Designing a minibinder against a bacterial type II haloacid dehalogenase

A lone phenylalanine stands out at this site on a bacterial type II haloacid dehalogenase, amid helices rich in alanine, proline and leucine and a short stretch of strand.

Target sequence: MAPIRGYVFDAYGTLFDVHSVIEAGRAITADPATLSATWRQKQLEYTWLRALMGRYEDFWAVTEAALRYAIRRLGLAATDAQVRRLMDAYLTLACFPEVTAALERLAPRPRAILSNGAPRMLAAAVASGGLGPHLQHVLSVDAVKTYKPSPLVYALGPTAMNIPAGELLFVSSNAWDVAGAQAFGYQVAWCNRAGAPAEELGLRAHFEITRLDQLPT

Starting binder: SLTPAEQRELDALKETRRVLVEYVRRKAAEDSGDDDPENDALRIYDLSDPRGVVLVSRAIARVEALA

The binder has 67 residues, so all higher residue numbers belong to the target. Every structure and binding outcome here is computed, and none is measured.

Trial 1. Problem: In the binder's first helix, E9 rests against P164, A165 and F184 and hydrogen-bonds to the A165 backbone, while loop residue D36 forms a salt bridge with R120. What do E9I and D36E do? Solution: Predicted binding is weaker than for the starting design, which remains the running best. The variant cannot be placed reliably, so contacts offer no explanation.

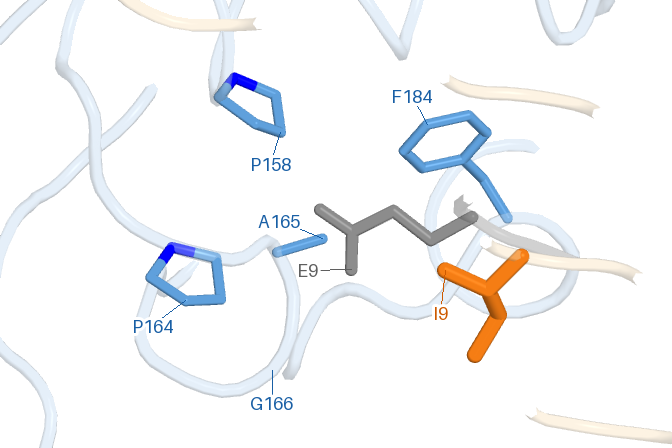
E9I overlaid on the earlier pose, with the old side chain gray, the new one orange, and target P164, A165 and F184 blue. In every panel, a dashed line is a polar contact in that particular model; the discussion ignores those that don't recur across predictions.

Trial 2. Problem: T16 in the first helix touches A155, and L55 in the third grazes T159. How do T16V and L55M fare? Solution: Predicted binding is essentially unchanged, and neither is kept. V16 meets V144 and L152, and M55 reaches A160, but V19 loses L152, perhaps offsetting the gains.

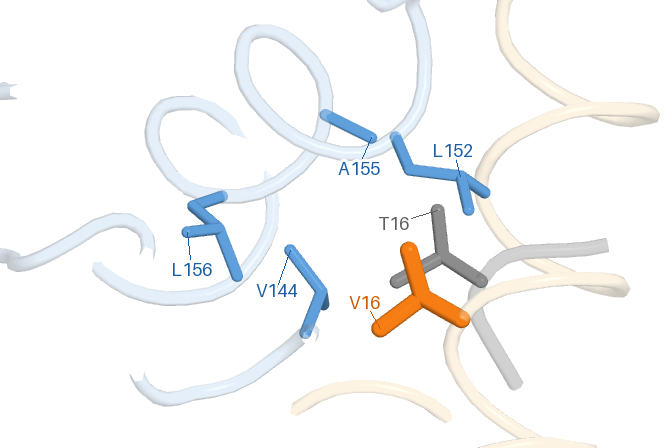
T16V beside target V144, L152, A155 and L156.

Trial 3. Problem: Y23 in the first helix touches V144 and K145 and hydrogen-bonds to the V144 backbone. Loop residue Y45 lies against H137 and L139, and L55 grazes T159. What follows from Y23R, Y45R and L55M? Solution: Predicted binding is stronger, and all three carry forward. R23 hydrogen-bonds to the backbone of D142 and A143, despite the nearby positive charge of K145. R45 pairs backbone to backbone with V138, and M55 touches A160. The new hydrogen bonds may help, though no substitution is tested alone.

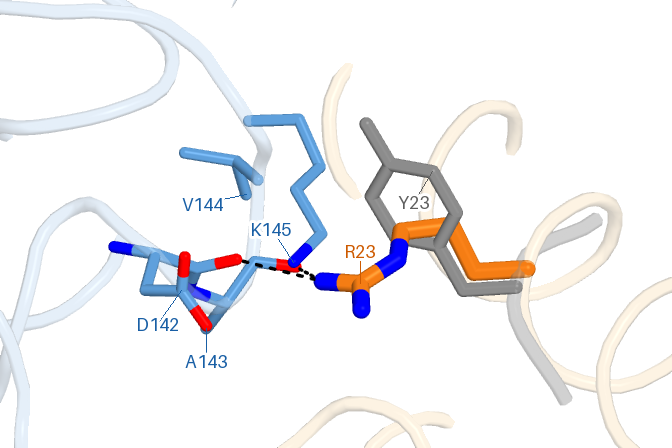
Y23R near target D142, A143, V144 and K145.

Trial 4. Problem: A59 in the third helix only brushes P158, T159 and N162. What does A59Q change? Solution: This substitution alone makes predicted binding stronger and is kept. Q59 lies against P158 and hydrogen-bonds to N162, its longer, amide-tipped side chain apparently spanning a gap that alanine cannot. R43 and R45 also gain contacts at Q136 and H137, while R8 and E9 lose hydrogen bonds.

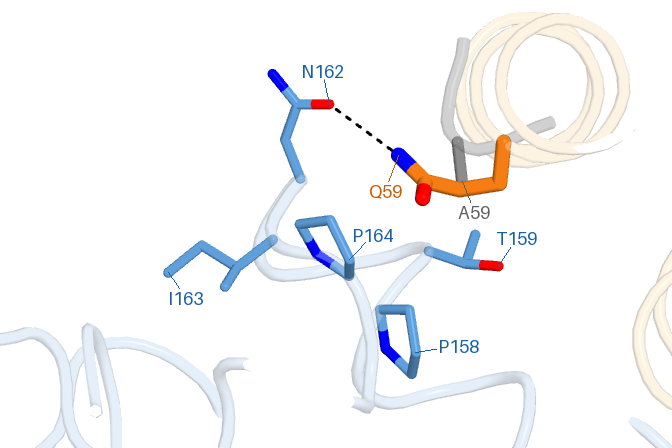
A59Q with target P158, T159 and N162.

Trial 5. Problem: A12 in the first helix sits against P151 and F184, and M55 against T159 and A160. What happens with A12V and M55W? Solution: Predicted binding is much weaker, and the running best stands. No dependable pose emerges. Both side chains grow, so crowding at either position is a possible cause.

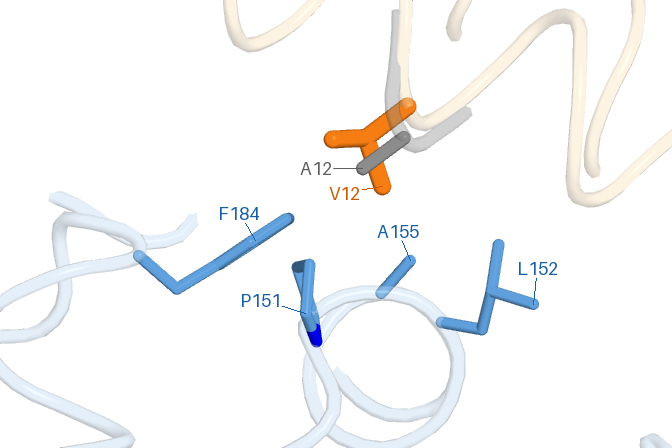
A12V beside target P151, L152, A155 and F184.

Trial 6. Problem: Along the first helix, E9 touches F184, E15 touches L152 and V19 touches V144. What comes of E9M, E15Y and V19M? Solution: The set is dropped, with much weaker predicted binding. The binder's placement is too uncertain to show why, but adding hydrophobic side chains opposite hydrophobic residues is evidently not enough.

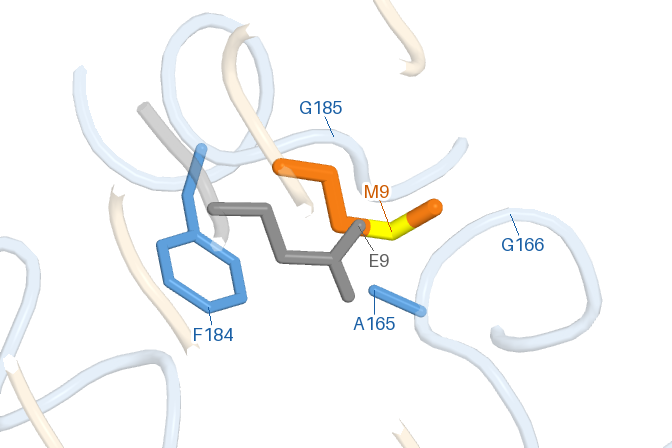
E9M near target A165, G166, F184 and G185.

Trial 7. Problem: T16 now hydrogen-bonds to the L152 backbone, and V19 rests on V144. How does the design respond to T16V and V19I? Solution: Stronger predicted binding makes this the running best. V16 contacts V144 and L152, and I19 keeps V144, although R43 and R45 lose some contacts. Both new side chains plausibly suit this nonpolar patch. T16V brings no net gain in trial 2, so I19 or the changed surroundings may matter.

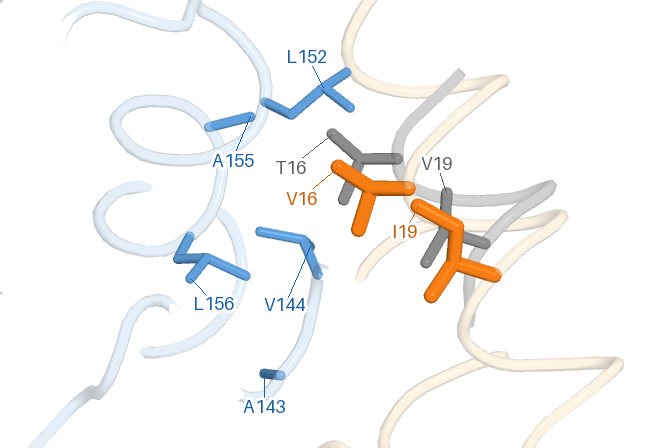
T16V and V19I with target V144, L152 and L156.

Trial 8. Problem: R23 bonds to the backbone of D142 and A143, loop residue I44 touches V138, and Q59 engages P158 and N162. What is the effect of R23Y, I44K and Q59A? Solution: Predicted binding becomes much weaker, and none is kept. The binder shifts, Y23 and K44 find no lasting partner, and A59 merely skims P158 and T159. Lost hydrogen bonds and a charge introduced beside nonpolar V138 could each contribute.

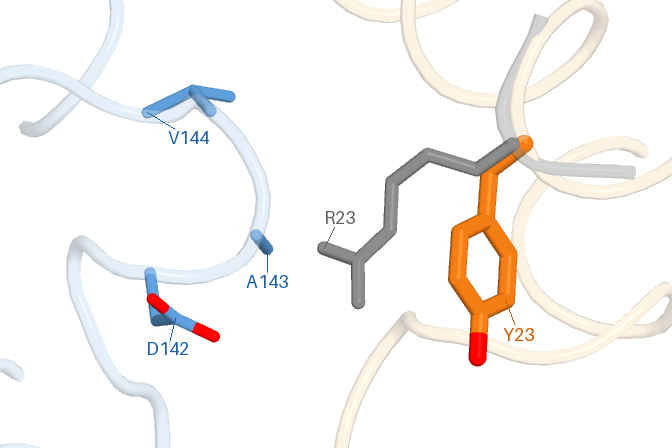
R23Y near target D142, A143 and V144.

Trial 9. Problem: Neither loop residue R43 nor G52 in the third helix now contacts the target consistently. What do R43K and G52Y do? Solution: Predicted binding is stronger, and both join the running best. K43 hydrogen-bonds to the backbone of G132 and L135, lies along L135, Q136 and H137, and pairs its own backbone with that of V138. Y52 covers A160, and L42 gains A127. Lysine may fit among the backbone carbonyls better than arginine, while tyrosine supplies surface that glycine lacks, but their effects cannot be separated here.

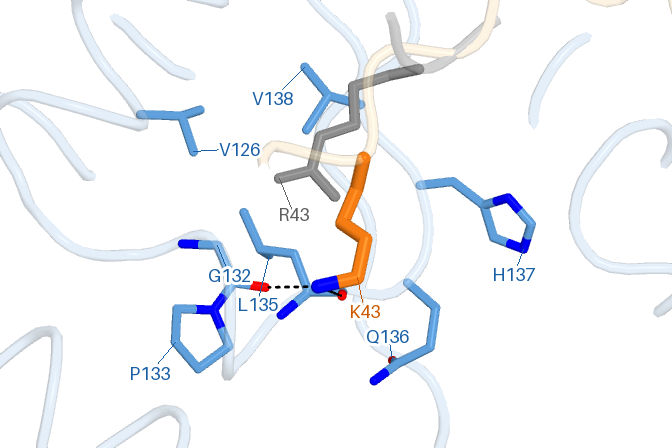
R43K with target G132, L135, Q136, H137 and V138.

Trial 10. Problem: M55 now touches N162, while Q59 hydrogen-bonds to that residue and rests on P158. How do M55L and Q59I fare? Solution: Predicted binding is much weaker, so both are discarded. There is no trustworthy pose to inspect, though isoleucine's inability to replace the glutamine's hydrogen bond is one possible cause.

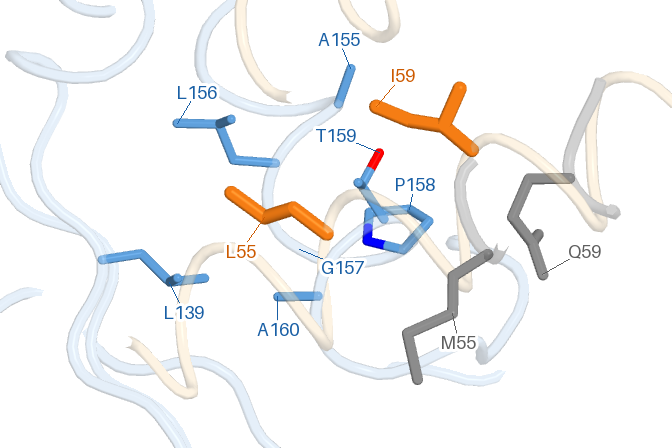
M55L and Q59I overlaid on the earlier pose, near target P158, T159 and A160.

Trial 11. Problem: N39 in the second helix brushes A123, K43 engages the stretch from G132 to V138, and R62 in the third helix touches P164. What follows from N39S, K43G and R62A? Solution: The result is much weaker predicted binding, and the running best stays. None of the new residues holds a contact, and R45 loses its backbone bond to V138. Flexible glycine may loosen the loop, although the other substitutions could share the blame.

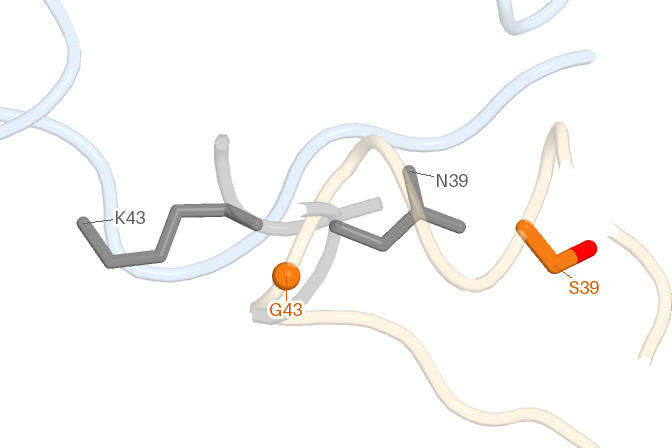
K43G and N39S, with the old binder overlaid on the new pose and no target residues drawn.

Trial 12. Problem: L20 in the first helix grazes T159, and Y52 covers A160. What happens with L20Q and Y52M? Solution: Predicted binding is much weaker, and neither carries forward. Q20 has no stable partner, M52 only skims T159, and K43 loses its bond to G132. Removing the ring may cost packing, and a polar residue at position 20 may unsettle the binder's own helices.

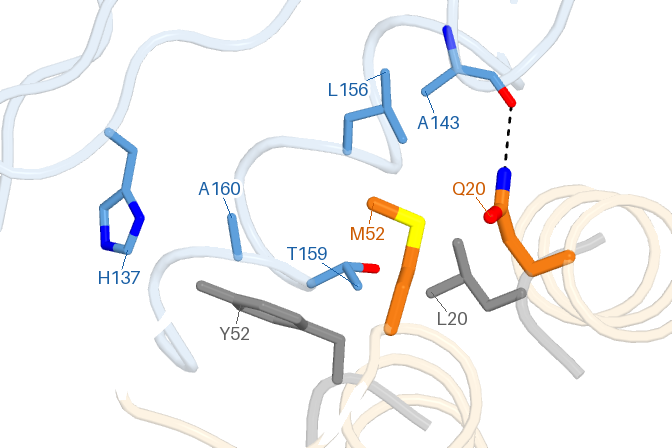
Y52M and L20Q near target L156, T159 and A160.

Trial 13. Problem: R23 lies against A143 and hydrogen-bonds to its backbone. What does R23V do? Solution: Valine gives weaker predicted binding, so arginine stays. V23 makes no persistent contact, and K43 and R45 lose their packing against H137. The position probably needs arginine's reach and hydrogen-bond donors.

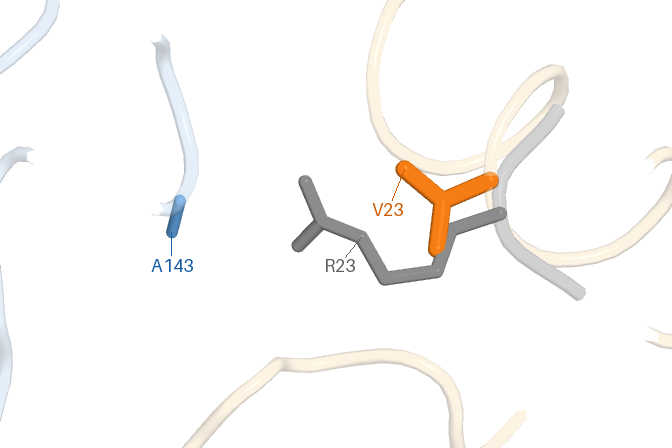
R23V beside target A143.

Trial 14. Problem: V16 nestles among L152, L156 and T159, and Y52 rests on A160. What comes of V16L and Y52L? Solution: Predicted binding is weaker, leaving the running best in place. L16 trades L152 for A155, L52 only brushes T159, and K43 loses some packing. As in trial 12, losing tyrosine's contact with A160 may matter, though neither trial isolates it.

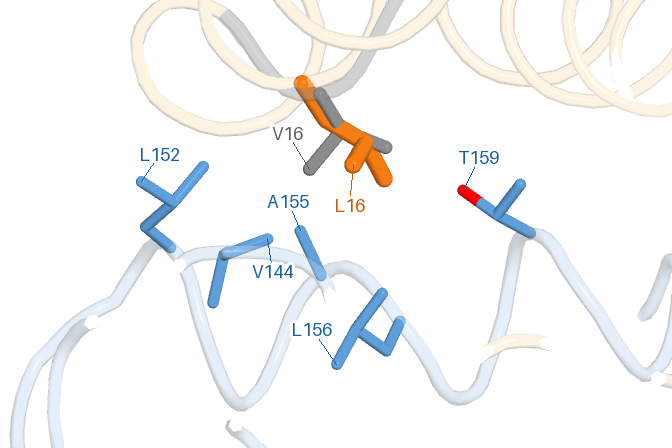
V16L among target L152, A155, L156 and T159.

Trial 15. Problem: R23 bonds to the A143 backbone, and Q59 engages P158 and N162. How does the design respond to R23L and Q59W? Solution: Predicted binding is much weaker, and both are rejected. The variant's position cannot be settled, but replacing two hydrogen-bonding side chains with largely nonpolar ones is a plausible cause.

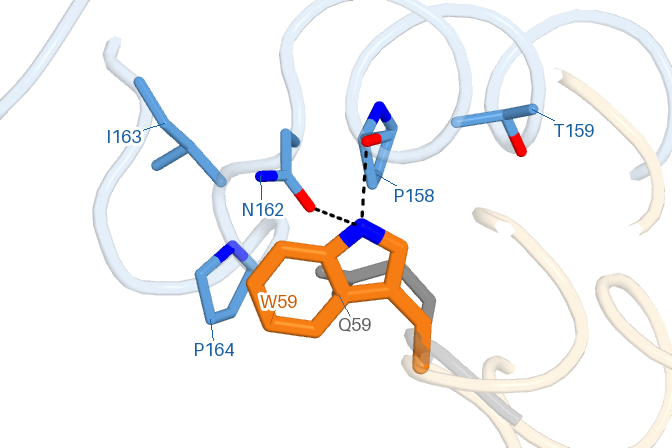
Q59W near target P158, T159, N162 and P164.

The overall best is the design from trial 9, carrying T16V, V19I, Y23R, R43K, Y45R, G52Y, L55M and A59Q. Its predicted binding is much stronger than the starting design's, and its interface is modelled with confidence.

Final binder: SLTPAEQRELDALKEVRRILVERVRRKAAEDSGDDDPENDALKIRDLSDPRYVVMVSRQIARVEALA

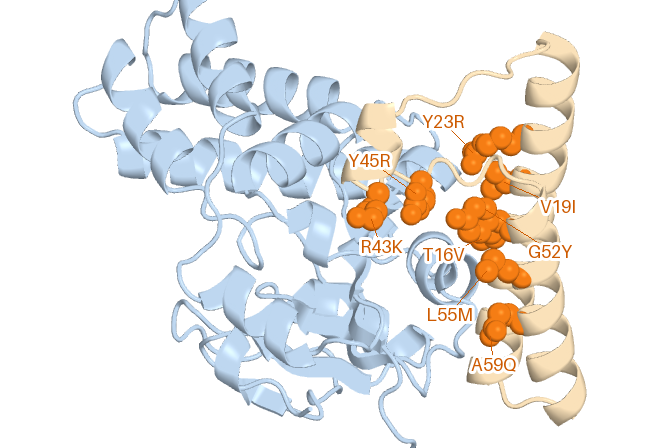
The final complex, with the target pale blue, the binder pale orange and side chains that differ from the start as orange spheres.

The predictions favor a first helix with compact nonpolar side chains: A12 against P151, V16 among L152, L156 and T159, and I19 on V144. Beside them, E9 rests on F184 and E15 on L152. Binder L42 and I44 cover the nonpolar patch around A123, while K43 and R45 pair with the V138 backbone. In the third helix, aromatic Y52 covers A160, with M55, V56 and R62 packing nearby.

They also favor long polar side chains that reach hydrogen-bond partners: R23 to the A143 backbone, K43 to the G132 and L135 backbone, and Q59 to N162. Single substitutions support R23 and Q59 most directly. The predictions argue against making those two positions nonpolar and, less certainly because the substitutions come in groups, against extra bulk at 12 and 55, hydrophobic replacements for E9, glycine at 43, charge at 44 and removing the ring at 52.